# Nanobody substitutions against ribosomal protein uL29

The target is large ribosomal subunit protein uL29 from an Actinomycetes bacterium.

Target sequence: MSKFASAQDLRDMEPDELAAHALTARRQLFDLRFRGATGELEDTASLNAARRHVARTITVCRERGISIVKEKTA

Starting nanobody, numbered sequentially: QVQLQESGGGLVQAGGSLRVSCAASGRTSDIEATAWFRQAPGKEREFLAAMFREGGTKYGDSVRGRFTISRDYAKNSVDLQLDGLRPEDTAVYYCAAFVLSFSRGGVSDSIYWGQGTQVTVSS

Predicted complex (target, then binder):
């Protein structure tokens, strides 16, 4: 897992950059969840850090009115 | 709140093919990825392939080139085409939905599993 951006870093990002960051954060969380589902030893610390970062990123996106949630159709 | 139903398993001769399907119902809009796994008796569950909401795919090393994951928009299913089947492919095949929901209270993640479909490959 790469360094996590701070809330201030996220607030300073251009809208397109923040949207791209949010997608990256979601994919990183998926990769950790996926490893657990395949029987690999779960890295709980990394998983919790990724969850916190996704939550932080979504919170900042909501503050700025930027949509990154998967409201796309099925 | 997601229900999955696998279908398409059965008995097939070595070298044959099968197509297994995973139909999702319920709150399907939150599904980030649908994946196929298998488990043979006495073995750990093995990853086969995944289809991401955005259309990307991922394959397990042991089945690369023989199995193909696809989305059937008419049936609203995620299918796995099993080609070049061998007796060691005999297993229960499971689909799983990786759900990620966002709310003002944070992120919620969960995995929903189907009940499985048996694939048996005879020599």
């Amino acid at each position: 897992m790469s360094k996590f951006a701070s809330a201030q870093d996220l607030r300073d990002m251009e809208p397109d950059e923040l949207a791209a960051h949010a997608l990256t954060a979601r994919r990183q969380l998926f990769d950790l969840r996926f490893r657990g589902a395949t029987g690999e030893l779960e890295d709980t610390a990394s998983l919790n850090a990724a969850r916190r970062h996704v939550a932080r990123t979504i919170t900042v996106c909501r503050e700025r009115g930027i949509s990154i949630v998967k409201e796309k159709t099925a | 709140q997601v229900q999955l139903q696998e279908s398409g398993g059965g008995l097939v001769q070595a070298g044959g093919s099968l197509r297994v399907s995973c139909a999702a119902s319920g709150r399907t809009s939150d599904i980030e990825a649908t994946a196929w796994f298998r488990q043979a008796p006495g073995k750990e569950r093995e990853f086969l392939a995944a289809m991401f909401r955005e259309g990307g795919t991922k394959y397990g090393d042991s089945v690369r080139g023989r199995f193909t994951i696809s989305r059937d928009y008419a049936k609203n299913s995620v299918d796995l085409q099993l080609d070049g089947l061998r007796p060691e492919d005999t297993a229960v095949y499971y689909c799983a939905a990786f759900v990620l929901s966002f709310s003002r209270g944070g992120v919620s993640d969960s995995i929903y599993w189907g009940q499985g479909t048996q694939v048996t490959v005879s020599s």

All structures and outcomes are computed, so each judgment of binding rests on a predicted interface rather than a measurement.

## F52D/R53D

With F52D/R53D in CDR2, predicted binding was essentially unchanged. Binder F52 had rested against target R27 and F30, whereas aspartate held no lasting contact. Binder R53 had only grazed target K70, but D53 formed a salt bridge with it. The new charge pair may have offset the lost aromatic packing. The starting design remained the running best.

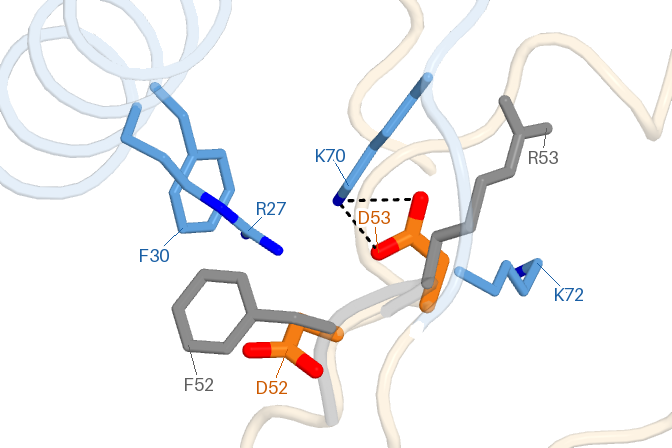
F52D/R53D with target R27, F30, K70 and K72; in the close-ups, old side chains are gray, new ones orange and target residues blue. These views use one predicted model apiece and draw its polar contacts as dashes; the text follows the consensus of the predictions, so the two can differ.

## K58R/S110R

K58R/S110R was computed to be favorable. In CDR2, binder K58 had lain against target F34, while R58 formed a salt bridge with target D31, an acid well suited to arginine's guanidinium group. In CDR3, binder S110 had made a backbone hydrogen bond to target R33, which R110 merely brushed. The salt bridge is a plausible source of the gain, although neither substitution was tested alone. Both entered the running best.

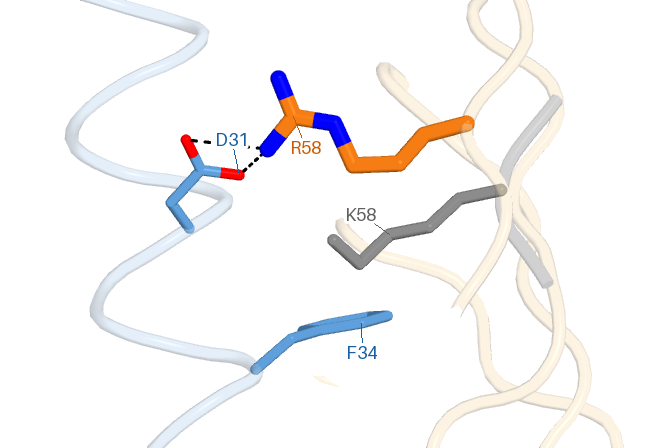
K58R with target D31 and F34.

## F98G/V107F

The CDR3 pair F98G/V107F was predicted to stabilize the complex. Glycine gave up most of binder F98's contact with target L29, F30, R33 and F34. Binder V107 had touched target R51 and V54, and the larger F107 also reached L29, A55 and I58. The ring suited this largely nonpolar helical surface, while removing F98 may have let the crowded center settle differently. Both substitutions were carried forward.

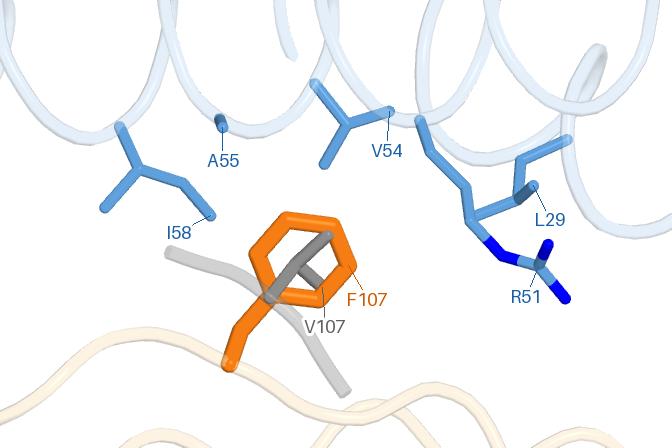
V107F with target L29, R51, V54, A55 and I58.

## V99T/F102I

V99T/F102I, also in CDR3, improved predicted binding. Binder residue 99 only skimmed target F30 before and after. Binder F102 had contacted target R26, I58 and K70, whereas I102 kept only the nonpolar I58. Meanwhile, binder A33 and F52 regained contact with target F30, suggesting a better overall fit despite the smaller side chain. This design became the running best.

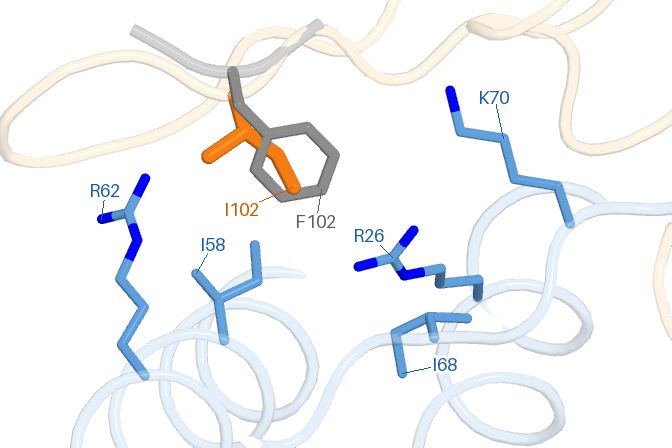
F102I with target R26, I58, R62, I68 and K70.

## R58K/R110L

The predicted effect of R58K/R110L was strongly negative. Binder K58 preserved arginine's salt bridge to target D31, and binder L110 lost only faint contacts with target F30 and R33. These local changes explain little. Elsewhere, binder F52 separated from target F30 and D31, and binder E32 no longer lay against target R26, hinting at a wider shift. The running best stood.

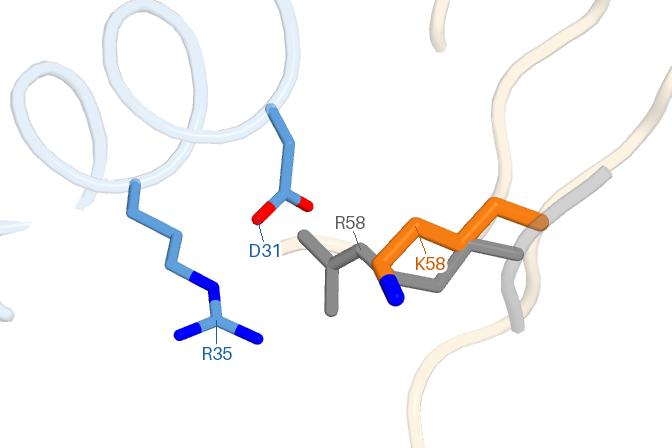
R58K with target D31 and R35.

## L100I/D109G

L100I/D109G in CDR3 made the nanobody far less likely to bind, by the model, and no reliable binding arrangement emerged. Binder L100 had nestled against target R26 and F30. Binder D109 had formed salt bridges with target R33 and R51 and a backbone hydrogen bond to R33. Glycine cannot pair with those arginines, a likely cost, although isoleucine's different branching may also have mattered. Neither substitution was kept.

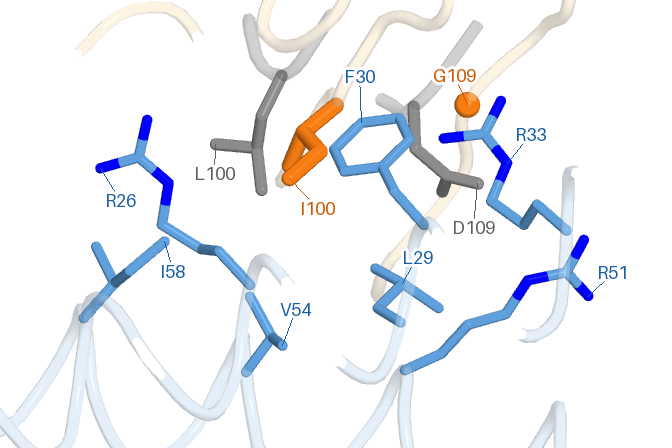
L100I/D109G with target R26, L29, F30, R33, R51, V54 and I58.

## F52E/R58H

F52E/R58H was computed to be highly unfavorable and was discarded. The model could not place this nanobody with confidence, so its new contacts are unknown. Binder F52 had covered target R27, F30 and D31, and binder R58 had paired with D31. Replacing the ring with an acid and arginine with a shorter, mostly neutral histidine plausibly undermined both CDR2 contacts together.

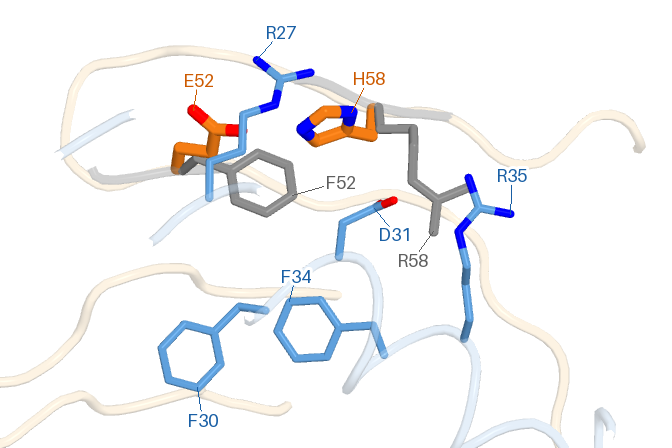
F52E/R58H, laid onto the earlier design's pose, with target R27, F30, D31, F34 and R35.

## G105F/F107Y

Predicted binding was reduced by G105F/F107Y in CDR3. Binder residue 105 made no persistent target contact as either glycine or phenylalanine. Binder Y107 retained target R51 and V54 but lost A55 and I58, which F107 had reached. The added hydroxyl may have fitted this nonpolar patch poorly, or replacing glycine may have altered the loop. The running best was retained.

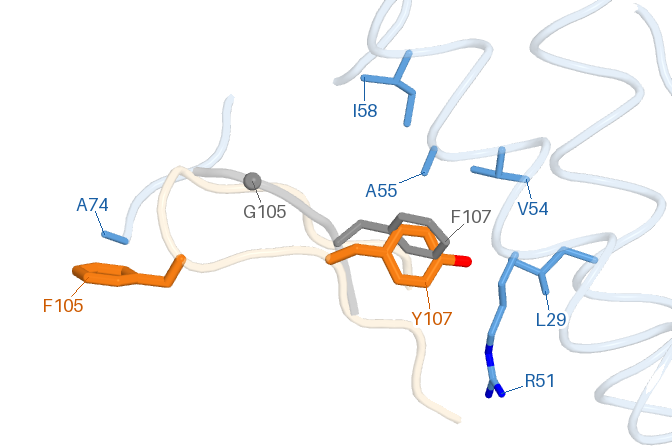
G105F/F107Y with target L29, R51, V54, A55, I58 and A74.

## R58K/T99P

R58K/T99P was predicted to destabilize the complex greatly, leaving the nanobody's placement uncertain. Binder T99 had hardly touched target F30, but proline restricts the backbone and could have distorted CDR3. Lysine had already proved able to reach target D31 from binder position 58, so a lost salt bridge cannot be assumed. The pair was set aside.

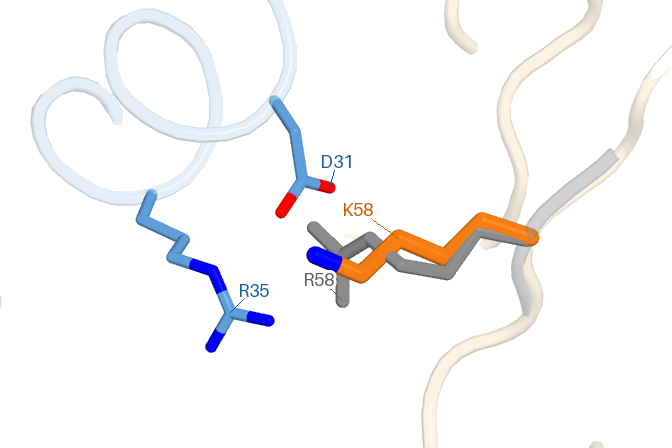
R58K, laid onto the earlier design's pose, with target D31 and R35.

## G56I/G98N

For G56I/G98N, the predicted effect was strongly negative. In CDR2, binder I56 grazed target R27 just as glycine had. Binder N98 made fuller contact with target F30 and F34 than G98, yet binder F47 and A50 lost their hold on F34. A polar side chain beside these rings may have displaced useful nonpolar packing. Neither substitution was adopted.

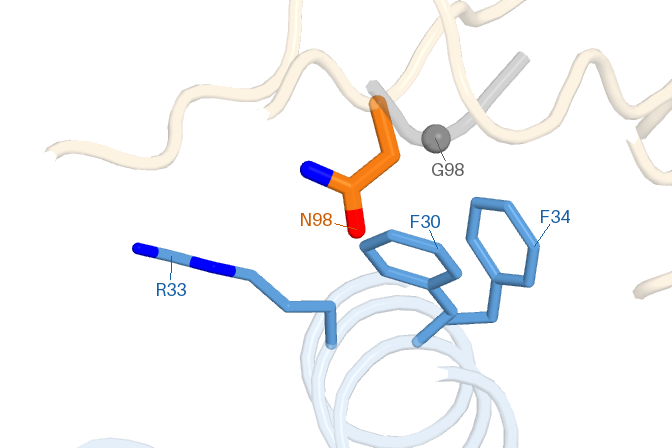
G98N with target F30, R33 and F34.

## F52E/T57E

F52E/T57E in CDR2 greatly reduced predicted binding. Binder E52 formed a salt bridge with target R27 but lost the ring's contacts with F30 and D31. Binder E57 lost threonine's faint contact with R27, and binder A33 and F47 parted from target F30 and F34, respectively. The new charge pair apparently could not compensate. Because F52D had been tolerated alongside R53D in the starting design, the cost of an acid here may depend on its neighbors. The running best stayed.

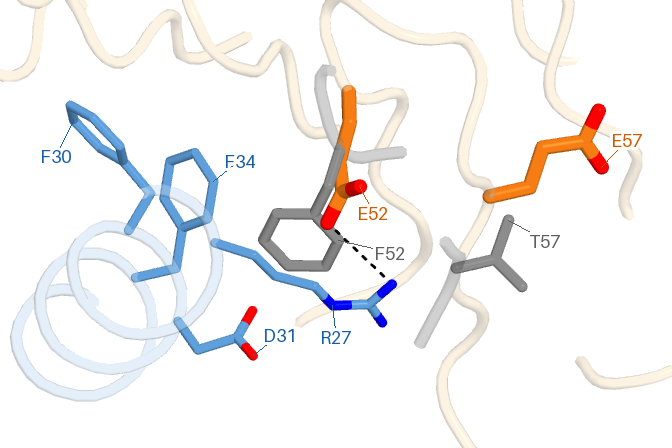
F52E/T57E with target R27, F30, D31 and F34.

## G98L/D109P

With G98L/D109P, the nanobody was much less likely to bind, by the model, and had no dependable bound position. Leucine added bulk where binder G98 had sat lightly against target F30 and F34. Proline removed the charge with which binder D109 had engaged target R33 and R51, and it also constrained CDR3. Either could account for the decline, and both were dropped.

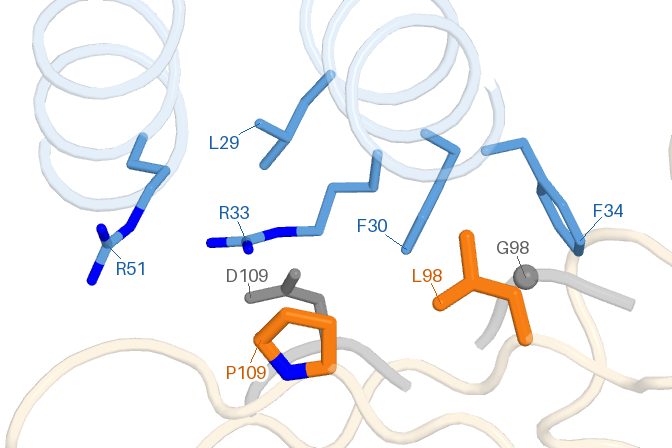
G98L/D109P with target L29, F30, R33, F34 and R51.

## A50Y/T99W

A50Y/T99W was computed to be very unfavorable. In CDR2, binder Y50 kept alanine's contact with target F34 and added a hydrogen bond to target D31. Binder W99, like threonine, scarcely reached target F30. However, binder A33 lost target F30 and binder F47 lost target F34, suggesting that the extra bulk disturbed the existing fit. The running best was unchanged.

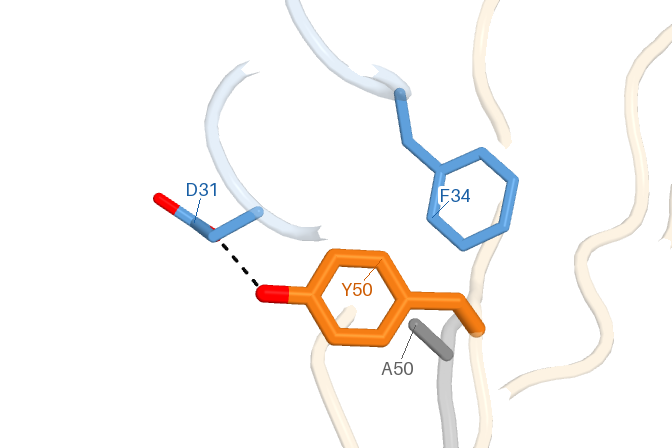
A50Y with target D31 and F34.

## S29L/S103T

S29L/S103T had no appreciable predicted effect. In CDR1, binder S29 had brushed target K70, whereas leucine leaned on target E71. This loop contact was probably too peripheral to add much. In CDR3, binder T103 preserved serine's hydrogen bond to target R62, a backbone interaction compatible with either side chain. The pair was not carried forward.

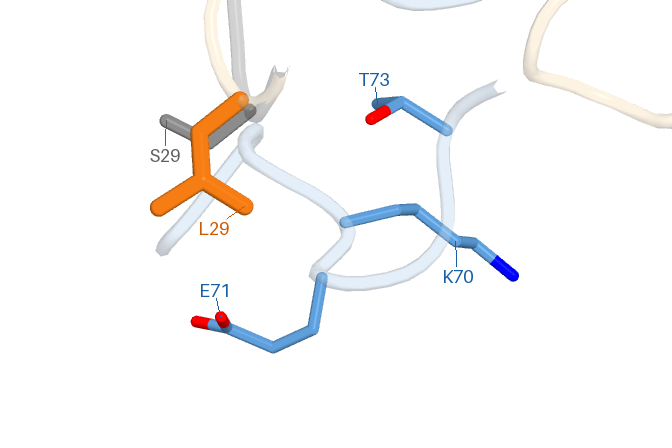
S29L with target K70, E71 and T73.

## F107Y/D109W

F107Y/D109W was predicted to destabilize the complex severely, and no trustworthy arrangement was found. Tyrosine put a hydroxyl on the binder ring that had covered target V54, A55 and I58. Tryptophan replaced binder D109 with a bulky, neutral group unable to form salt bridges with target R33 and R51. The result echoed earlier replacements at both positions without separating their effects. Neither was retained.

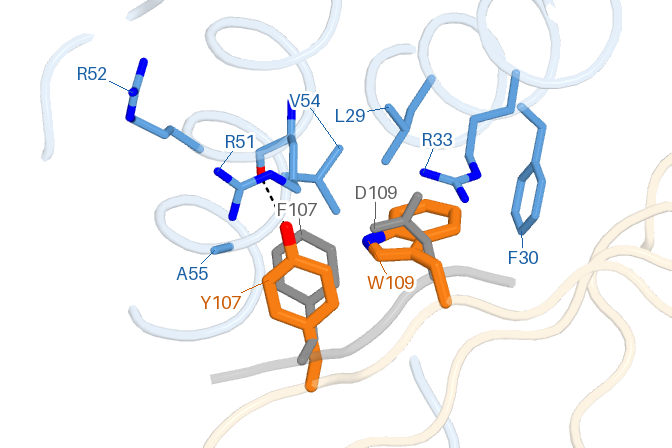
F107Y/D109W with target L29, F30, R33, R51, R52, V54 and A55.

## R58K/L100Y

Predicted binding was sharply reduced by R58K/L100Y. Binder K58 still paired with target D31, and binder Y100 kept leucine's contacts with target R26 and F30 while adding a hydrogen bond to R26. These contacts do not explain the decline. As with R58K/R110L, binder F52 withdrew from target F30 and D31, so arginine may help position CDR2 in a way lysine does not. The running best held.

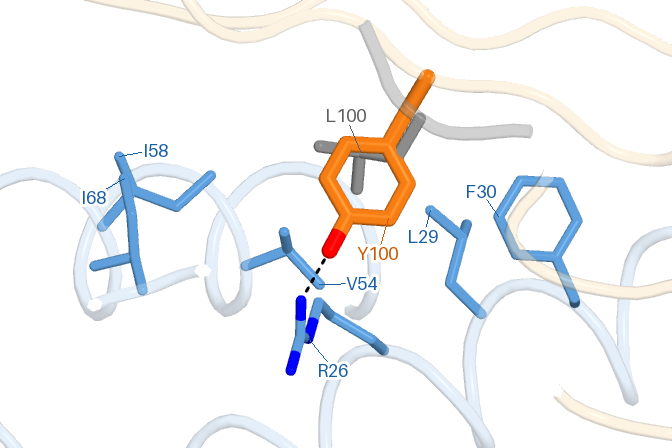
L100Y with target R26, L29, F30, V54, I58 and I68.

## S103L/I111A

The predicted effect of S103L/I111A in CDR3 was strongly negative, with the binding geometry left unresolved. Binder I111 had lain against target R33 and F34, a surface that alanine is probably too short to cover. Leucine need not abolish binder S103's backbone hydrogen bond to target R62, but its bulk could have changed the loop. Both substitutions were rejected.

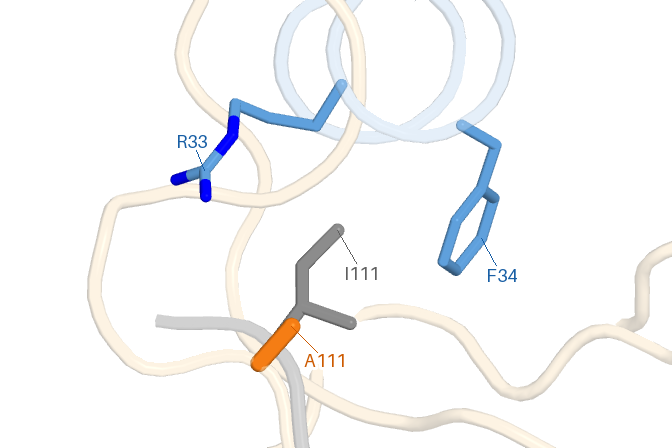
I111A, laid onto the earlier design's pose, with target R33 and F34.

## G98P/T99V

G98P/T99V made binding far less likely, by the model. Binder P98 contacted target F30 and F34 more fully than glycine, while binder V99 lost threonine's slight contact with F30. Binder A33 lost target F34, and binder F52 lost target D31. Valine had occupied position 99 in earlier running bests, so proline's rigidity or bulk is the likelier cause. The pair was not kept.

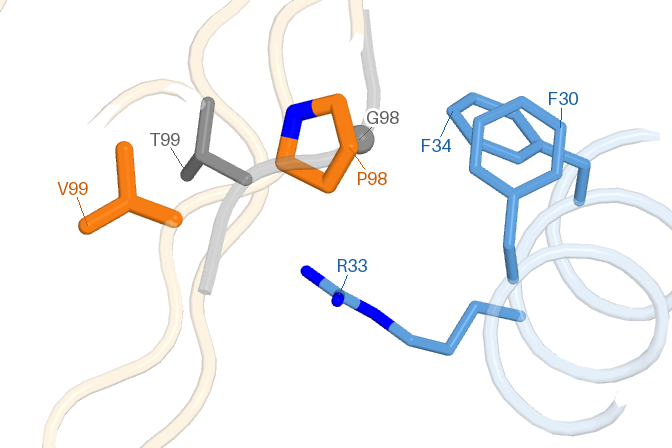
G98P/T99V with target F30, R33 and F34.

## The final design

The best design overall carried K58R/F98G/V99T/F102I/V107F/S110R. Its predicted binding was greatly improved over the start, although confidence in the modelled interface was only moderate.

Final sequence: QVQLQESGGGLVQAGGSLRVSCAASGRTSDIEATAWFRQAPGKEREFLAAMFREGGTRYGDSVRGRFTISRDYAKNSVDLQLDGLRPEDTAVYYCAAGTLSISRGGFSDRIYWGQGTQVTVSS

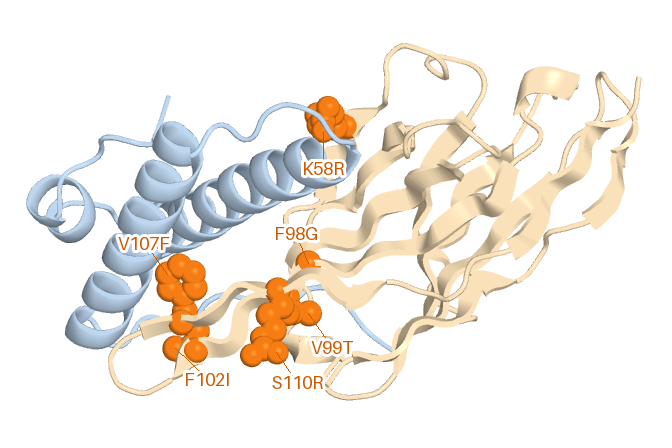
The final complex, with the target pale blue, the binder pale orange and side chains that differ from the start shown as orange spheres.

## What the target wants from a binder

Because every substitution came with a partner, these preferences are inferences. The predictions favor close, mostly nonpolar packing around target F30 and F34, supplied by binder A33, A35, F37, F47, A50, F52, L100 and I111, with glycine leaving room at position 98. On the patch formed by target V54, A55 and I58, they favor binder F107, with I102 beside it.

Around these surfaces, the predictions favor matched charges: binder D109 for target R33 and R51, binder E32 for target R26, binder E54 for target R27, and arginine rather than lysine at binder position 58 for target D31.

They disfavor removing binder D109, shortening I111, placing tyrosine at 107, or introducing bulk or proline at 98 and 99. An added hydrogen bond or salt bridge did not rescue predicted binding when the packing around target F30 and F34 was disturbed.